# Supplementary Note: Binder Edits at the Tropinone Reductase 1 Interface

## Starting design and its placement

The target was tropinone reductase 1, a plant enzyme that reduces tropinone to tropine. The binder was a nanobody of 126 residues. Residues are numbered sequentially along each chain, not by an antibody scheme.

Target sequence: MERVSSIFHGKLNILVNNAGTAIFKQVEDHTAEDFSFVMATNFESAFHLSQLAHPLLKASGGGTIIFISSIAGSVAGPLLSVYAATKGAMNQVTKNLACEWAKDKIRVVSVAPGLIKTLLSENAKAKNEKELHDGVISRTPLRRLGGPEEISSIVTFLCMPAASYITGQTIHVDGGLTANGFF

Starting design: QVQLVESGGGLVQAGGSLRLSCAVSGRTFSSDTMGWFRQAPGKEREFVATIQPSIGLILYADSVKGRFTISRDTAKNMVFLQMNSLKIEDTALYYCAVNPAGVVIIFNGGELYDYWGQGTQVTVSS

Predicted complex (target, then binder):
């Protein structure tokens, strides 16, 4: 309740694309079927929904499109090559849609989460969960995993008038992980 | 076949409370986006609340903020709307809606939600 600011006065139009499936394999083990499936699920579906939403957003006098990306679209992680490609593509399309649709008062932003407690438990098969947690935490300046509310807060803010000058960006919500070269 | 069935509506005095339920059948949801919408007599259908569990996102219309709470029970395949401090202006037919693509959509009429219930009437008297 307290985290939700329902500040949207009849002109609020939000599309949050939360596409996310991954197939965890070494690069040499990925099949063409893996590639097609992950690309269609993560990227093509989000792109298509954005196309469908465009006339609705325009008719409503503008709005906001949020893509849920990942730090995997910005830095390398093990076993994630195809997944990472879909998130990198999403980050680039964010820029393109933001530029093309600014004339229609549509802002487009990607949110790129790091490791989030709920997302980790749902996506990981938990075979090496302890090693993953320790490795990520040790490289994360804030020295912890994120909570799901830390993602929903930034998504909510980006939909508010206070965020009106933010478009075409990928915002990393990762405790500083992707900013850290070798600290 | 996906079906949504709302329940829990009825007549209540202003200042009172009701809890709406939406049972989803024909599909197990765990990451689906759920929304509540309402339509008052002579008005367009409007957004009330939405929940997207995968990213922990919950949003409310300004008119219900602080009074209404959306929640869900994944095991029972249900979504709920707790309505407190009800006002005469809350009188409407309340609809549950589902988007299986995991997309959060806040358009006044809920244009991109795929599945809709038949609605449950809430009437608030003075």
């Amino acid at each position: 309740m307290e985290r939700v600011s329902s500040i949207f006065h009849g002109k609020l139009n939000i599309l949050v694309n939360n596409a996310g499936t991954a197939i965890f394999k070494q690069v040499e083990d990925h099949t063409a079927e893996d590639f097609s499936f992950v690309m269609a699920t993560n990227f093509e579906s989000a792109f298509h929904l954005s196309q469908l939403a465009h006339p609705l957003l325009k008719a409503s006098g503008g709005g906001t499109i949020i893509f849920i990306s990942s730090i995997a679209g910005s830095v390398a992680g093990p076993l994630l090559s195809v997944y990472a490609a879909t998130k990198g593509a999403m980050n680039q399309v964010t820029k393109n849609l933001a530029c093309e649709w600014a004339k229609d008062k549509i802002r487009v932003v990607s949110v790129a989460p790091g490791l989030i407690k709920t997302l980790l438990s749902e996506n990981a098969k938990a075979k090496n969960e302890k090693e993953l947690h320790d490795g990520v935490i040790s490289r994360t300046p804030l020295r912890r995993l994120g909570g799901p509310e830390e993602i929903s807060s930034i998504v909510t803010f980006l939909c508010m008038p206070a965020a009106s000058y933010i478009t075409g960006q990928t915002i990393h919500v990762d405790g500083g992980l992707t900013a850290n070269g070798f600290f | 076949q996906v079906q949504l069935v709302e329940s829990g509506g009825g007549l209540v005095q202003a200042g009172g409370s009701l809890r709406l339920s939406c049972a989803v059948s024909g599909r197990t949801f765990s990451s689906d986006t759920m929304g509540w919408f309402r339509q008052a007599p002579g008005k367009e259908r409007e957004f009330v609340a939405t929940i997207q569990p995968s990213i922990g996102l919950i949003l409310y219309a300004d008119s219900v903020k602080g009074r209404f709470t959306i929640s869900r029970d994944t095991a029972k395949n249900m979504v709920f709307l707790q309505m407190n401090s009800l006002k005469i202006e809350d009188t409407a037919l309340y609809y549950c809606a589902v988007n299986p693509a995991g997309v959060v959509i806040i358009f006044n009429g809920g244009e991109l939600y795929d599945y809709w219930g038949q609605g449950t009437q809430v009437t608030v008297s003075s």

Nothing here was measured: structures were predicted, and every reported effect rests on a model's computed judgment of the interface.

In the starting model, the second and third binding loops (CDR2 and CDR3) did most of the work. In CDR3, the binder's Val104 and Ile106 made backbone pairings with the target's Val16 and Ile14, both in a strand. Nearby, the binder's Val103, Phe107 and Leu112 reached a greasy helix face that included the target's Leu49, Ala53 and Leu56. In CDR2, the binder's Ile55 sat against the target's Ile68, while Gly56 and Leu57 met a second helix at Ser152 and Val155.

## Candidate 1: Ile58→Val, Ile105→Met, Phe107→Leu

This candidate combined one CDR2 edit with two in CDR3. It was computed to be neutral, so the starting design remained the best design so far. Residue 58 had no steady target contact before or after. Met105 kept the packing of Ile105 on the target's Leu15. Leu107 touched only the target's Leu56, whereas Phe107 had also met Asn13 and Leu57. The binder's unedited Leu59 lost its contact with the target's Thr156. Greasy side chains replaced greasy ones throughout, which may be why little changed.

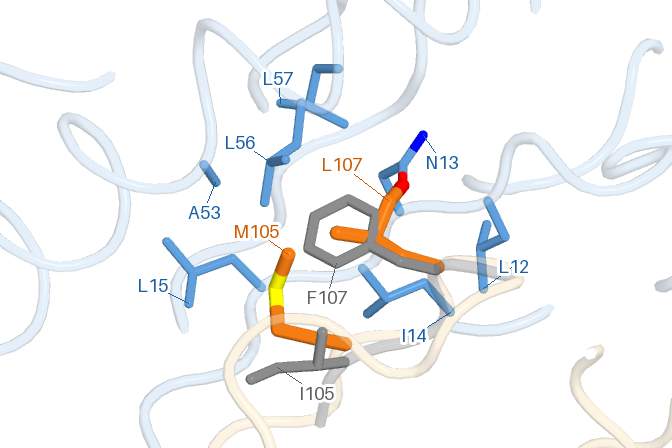
Phe107→Leu and Ile105→Met near the target's Leu15, Leu56 and Leu57, with the old side chains in gray, the new ones in orange and the target's residues in blue. Here and below, any dashes link polar atoms that lie close in one sampled model; the text goes by what most predictions agree on, which may be fewer bonds.

## Candidate 2: Gly56→Ala, Leu59→Met, Val103→Glu

Two CDR2 edits were joined by one in CDR3. The candidate outperformed the starting design in silico, and all three edits were carried forward. Ala56 kept the backbone hydrogen bond to the target's Ser152 and added packing on Pro148. Met59 exchanged Thr156 for the target's Phe8 and Ile14. Glu103 kept Val103's contact with the target's Leu49 but gave up Leu15. The added methyl of Ala56 and the new reach of Met59 may have helped, but the three contributions cannot be separated.

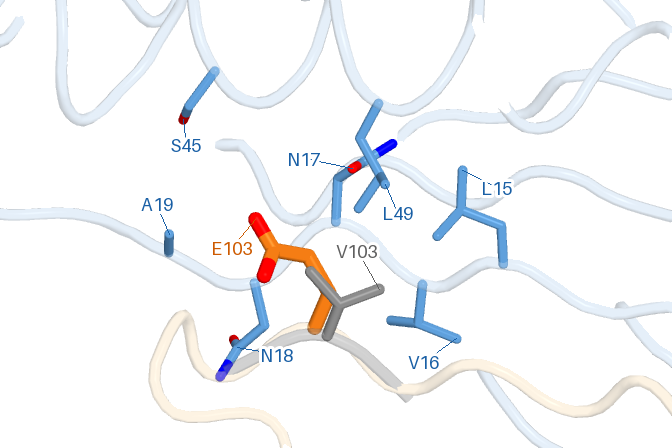
Val103→Glu beside the target's Leu15, Asn18, Ala19 and Leu49.

## Candidate 3: Phe29→Ser, Thr33→Ser, Phe107→Ile

Here, two edits in the first binding loop (CDR1) accompanied one in CDR3. The result was expected to be a stronger binder than the best design so far, and the edits were retained. Neither CDR1 position had a steady target contact before or after. Ile107 still packed on the target's Ala53, Leu56 and Leu57, trading Asn13 for Ile14. The binder's Asn108 also gained a hydrogen bond to the target's Ser60. A compact aliphatic side chain plausibly suited this greasy pocket, though the CDR1 edits may have contributed in ways the contacts do not show.

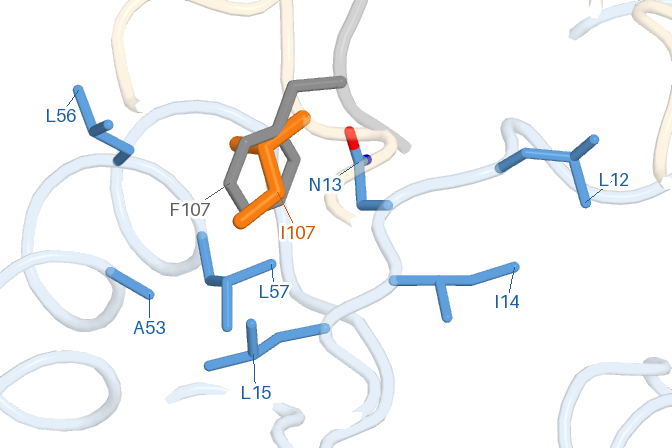
Phe107→Ile among the target's Ile14, Ala53, Leu56 and Leu57.

## Candidate 4: Leu57→Val, Val104→Leu, Leu112→Phe

One CDR2 edit and two CDR3 edits were introduced together. The set was computed to be strongly unfavorable and was dropped. The binder shifted on the target: residue 104 moved its backbone pairing and packing from the target's Val16 to Leu15. Val57 still met Ser152 and Val155, and Phe112 touched the same four helix residues as Leu112 had. The extra bulk at 104 or 112 may have forced the shift, but the edits were not tested apart.

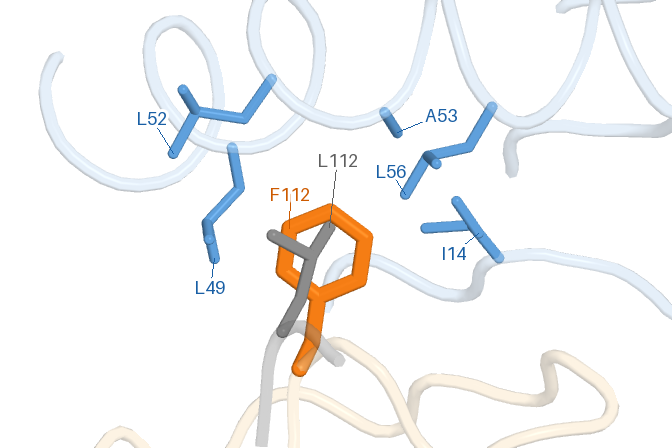
Leu112→Phe against the target's Leu49, Leu52, Ala53 and Leu56.

## Candidate 5: Ile55→Thr

This single edit fell at the tip of CDR2. It underperformed by a wide margin in silico, and Ile55 was kept. Ile55 had packed on the target's Asn18, Ile68 and Ile151; Thr55 made only faint contact with Asn18, Pro148 and Ser152. The smaller, more polar side chain probably could not replace the lost greasy packing.

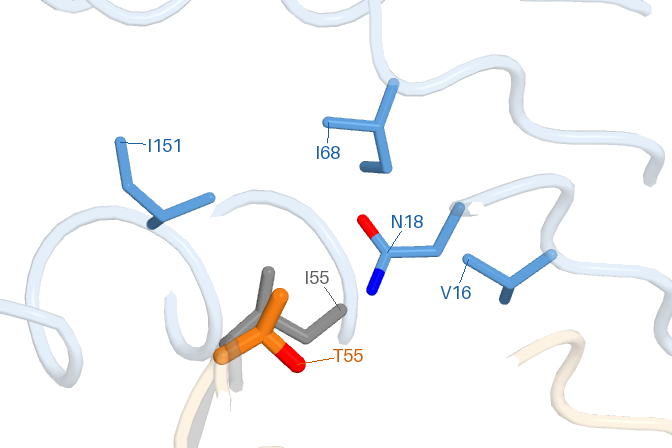
Ile55→Thr near the target's Asn18, Ile68 and Ile151.

## Candidate 6: Glu103→Asn

Position 103 in CDR3 was edited alone. The candidate was expected to be a stronger binder, and Asn103 joined the best design so far. Glu103 had only packed on the target's Leu49. Asn103 kept that contact, and its side chain also hydrogen-bonded to the backbone of the target's Asn18 and Ala19. Next door, the backbone of the binder's Gly102 gained a hydrogen bond to Asn18. A short, uncharged polar side chain appears to suit this stretch of exposed target backbone.

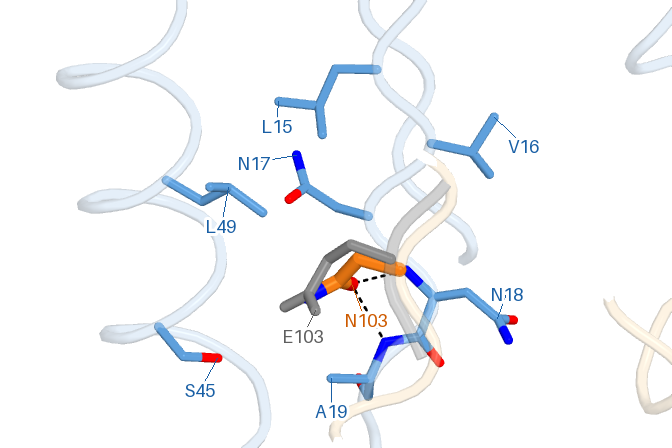
Glu103→Asn beside the target's Asn18, Ala19 and Leu49.

## Candidate 7: Ile55→Val, Leu57→Tyr, Asn108→Lys

Two CDR2 positions and one in CDR3 changed at once. The candidate was predicted to be a much weaker binder, and none of its edits were kept. Val55 lost the packing on the target's Asn18 and Ile151, along with the backbone pairing to Ser152. Tyr57 still packed on Ser152 and Val155. Lys108 lost Asn108's hydrogen bond to the target's Ser60 and only grazed Leu56 and Ser60. The losses at 55 and 108 fit the decline, but their shares are unknown.

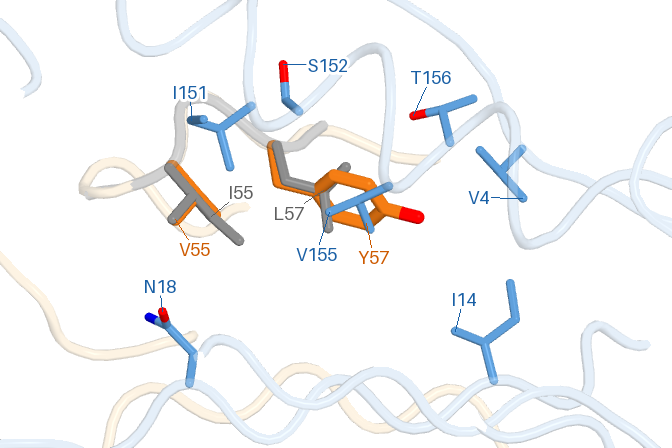
Leu57→Tyr and Ile55→Val near the target's Asn18, Ile151, Ser152 and Val155.

## Candidate 8: Asn103→Phe

Position 103 was edited alone again, this time to an aromatic residue. The change was computed to be strongly unfavorable, and Asn103 stayed. Phe103 packed on more of the target, including Asn17, Ala19, Ser45, Ala46 and Leu49. However, the side-chain hydrogen bonds to the backbone of Asn18 and Ala19 disappeared, as did Gly102's bond to Asn18. Phenylalanine's side chain cannot hydrogen-bond as asparagine's does, so the added packing probably did not repay the loss.

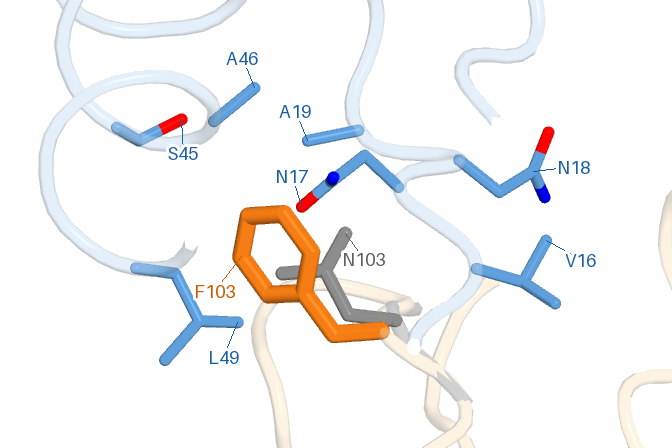
Asn103→Phe among the target's Asn17, Ala19, Ala46 and Leu49.

## Candidate 9: Ile55→Gly, Asn103→Ile, Ile106→Met

This candidate altered CDR2 once and CDR3 twice. It underperformed severely in silico, leaving the best design so far unchanged. The model could not place the binder with confidence, so no new contacts can be read. Before the edits, Ile55 packed on the target's Asn18 and Ile151, Asn103 bonded to the Asn18 and Ala19 backbone, and Ile106 packed on Leu12 and Ile14 while pairing with Ile14. Removing the whole side chain at 55 and the polar group at 103 may both have hurt, but no single edit can be blamed.

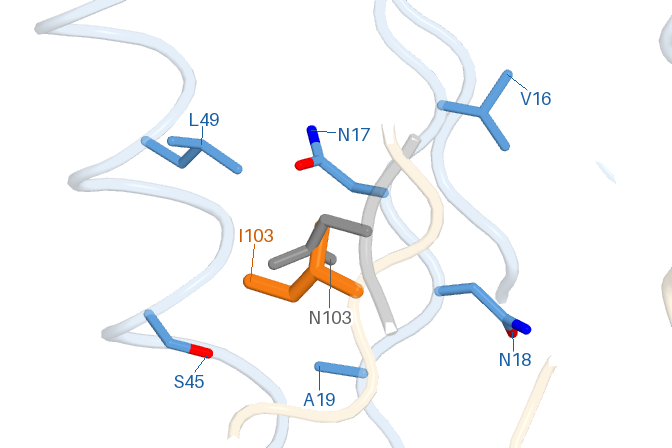
Asn103→Ile near the target's Asn18, Ala19 and Leu49.

## Candidate 10: Asn103→Trp

A larger aromatic residue was placed at 103, with no other change. It was expected to be a much weaker binder and was set aside. Trp103 packed broadly on the target, from Leu15 to Asn17 and on Ser45, Ala46 and Leu49. In exchange, the Asn103 hydrogen bonds vanished, as did those from the binder's Ser54 and Gly102 to the target's Asn18. Ile55 also lost its packing on Asn18. As a bulky side chain, tryptophan likely displaced its neighbors.

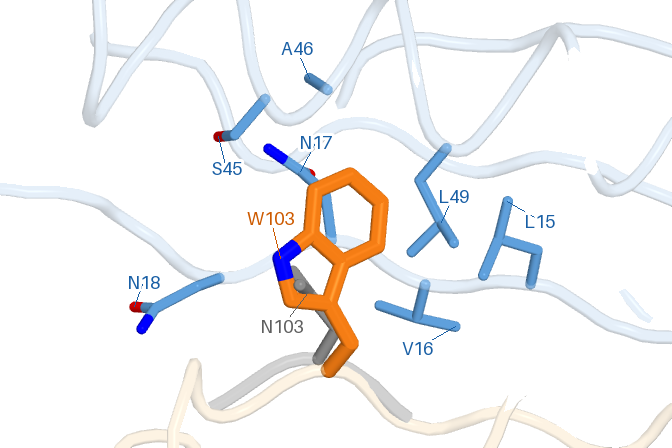
Asn103→Trp among the target's Leu15, Asn17, Ala46 and Leu49.

## Candidate 11: Ile105→Arg

This lone CDR3 edit replaced a greasy side chain with a charged one. It underperformed by a wide margin in silico, so Ile105 was retained. Arg105 kept the contact with the target's Leu49 and added Leu15. Elsewhere, Gly102 lost its hydrogen bond to Asn18, and the binder's Leu112 lost Leu52. A positive charge held against two leucines is a plausible cost.

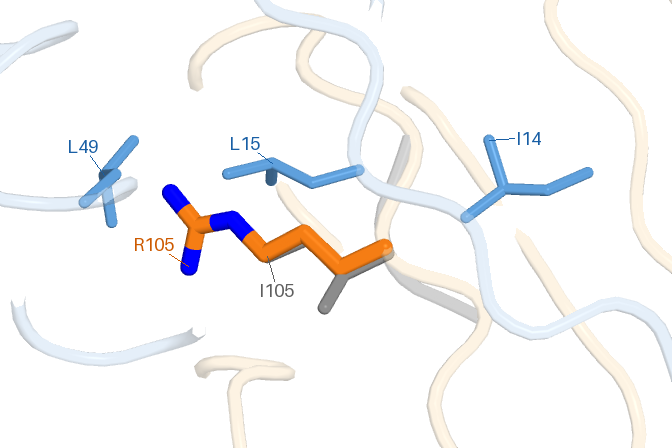
Ile105→Arg beside the target's Leu15 and Leu49.

## Candidate 12: Ile55→Asn

The tip of CDR2 was edited alone once more. The candidate was computed to be unfavorable, and Ile55 remained. Asn55 formed a hydrogen bond to the target's Asn18 and still packed on Ile151, but the backbone pairing with Ser152 was gone. One new polar contact probably did not make up for a greasy side chain and that pairing.

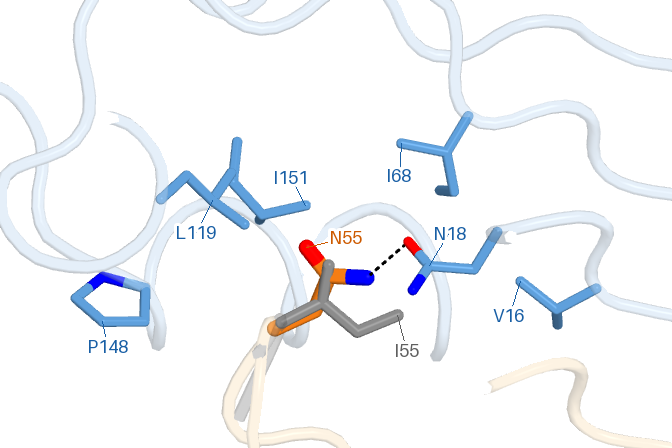
Ile55→Asn near the target's Asn18, Pro148 and Ile151.

## Candidate 13: Met59→Tyr, Gly102→His, Asn108→Ser

One CDR2 edit and two CDR3 edits were combined. The candidate was predicted to be a much weaker binder and was not adopted. The pose shifted. Tyr59 left the target's Ile14 for Leu12 and Thr156, and His102 lost the backbone hydrogen bond to Asn18. Ser108 exchanged its bond to Ser60 for bonds to the backbone of Leu12 and Asn13. Bulk added at 102, where glycine had no side chain, may have disturbed the fit, but the edits remain entangled.

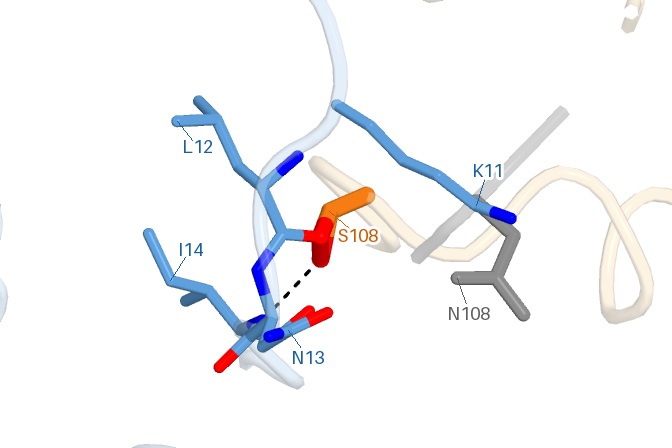
Asn108→Ser near the target's Leu12 and Asn13, with the old binder laid onto the new pose.

## Candidate 14: Ala56→Ser, Ile58→Met, Ala101→Gly

Two CDR2 edits were paired with one in CDR3. Together they underperformed in silico, and the best design so far stood. Ser56 kept both the packing on the target's Pro148 and the backbone hydrogen bond to Ser152. Residue 58 still had no steady contact, and Gly101 even gained a backbone pairing with the target's Ala19. The contacts do not explain the decline.

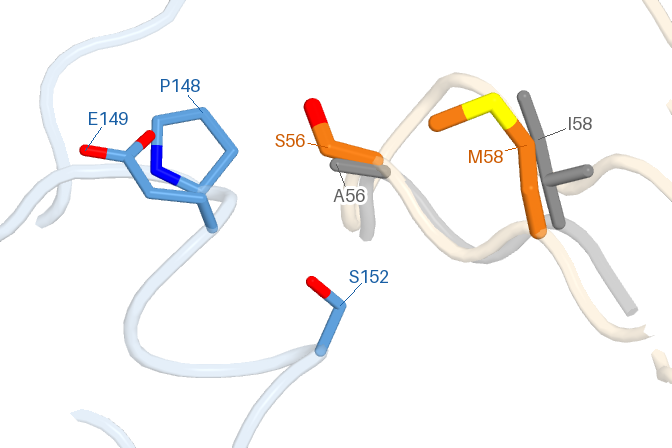
Ala56→Ser and Ile58→Met near the target's Pro148, Glu149 and Ser152.

## Candidate 15: Leu57→Glu, Asn103→Ala, Val104→Tyr

This candidate changed one CDR2 position and two adjacent CDR3 positions. It was computed to be strongly unfavorable and was rejected. No confident placement emerged. The edits put at risk Leu57's packing on the target's Ser152 and Val155, Asn103's bonds to the Asn18 and Ala19 backbone, and Val104's packing on Val16. A negative charge at greasy position 57 is one plausible cause among three.

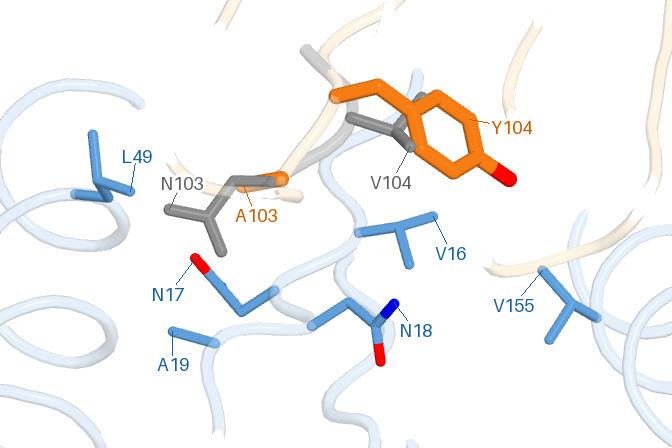
Val104→Tyr and Asn103→Ala near the target's Val16, Asn18, Ala19 and Val155.

## Overall best design

The best design overall was Candidate 6, expected to be a much stronger binder than the starting design. It carried Phe29→Ser, Thr33→Ser, Gly56→Ala, Leu59→Met, Val103→Asn and Phe107→Ile.

Final design: QVQLVESGGGLVQAGGSLRLSCAVSGRTSSSDSMGWFRQAPGKEREFVATIQPSIALIMYADSVKGRFTISRDTAKNMVFLQMNSLKIEDTALYYCAVNPAGNVIIINGGELYDYWGQGTQVTVSS

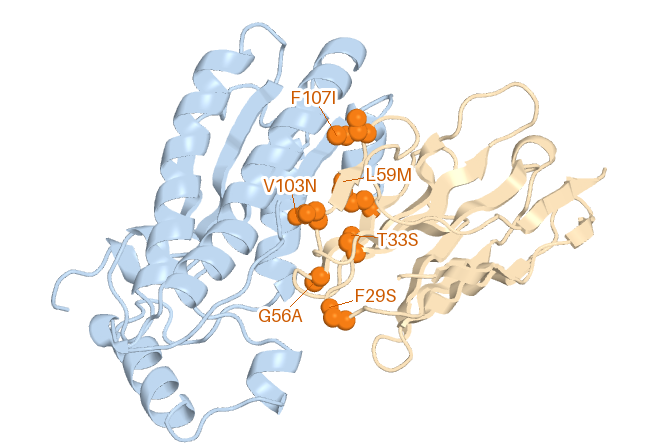
The whole final complex, with the target in pale blue, the binder in pale orange and the side chains that differ from the start as orange spheres.

## What this target wants from a binder

The predictions favored a greasy CDR2 tip. Binder position 55 wanted isoleucine against the target's Asn18 and Ile151: threonine and asparagine each lowered the prediction on their own, and valine and glycine appeared only in losing combinations. Leucine at 57 is a sensible default, though its replacements were never tested alone.

Position 103 gave the clearest lesson. Asparagine, whose side chain bonded to the backbone of the target's Asn18 and Ala19, was favored over glutamate, phenylalanine and tryptophan in single edits. More packing there did not mean a better prediction.

Along the rest of CDR3, the model favored aliphatic side chains facing the target's strand and leucine-rich helix: valine at 104, isoleucine at 105, 106 and 107, and leucine at 112. Only the penalty for arginine at 105 was isolated; support for the others comes from combined edits. Asparagine at 108, bonded to the target's Ser60, is likewise worth keeping, with the same doubt.

The predictions therefore advise against charge at 105, aromatic bulk at 103, and polar or shortened side chains at 55.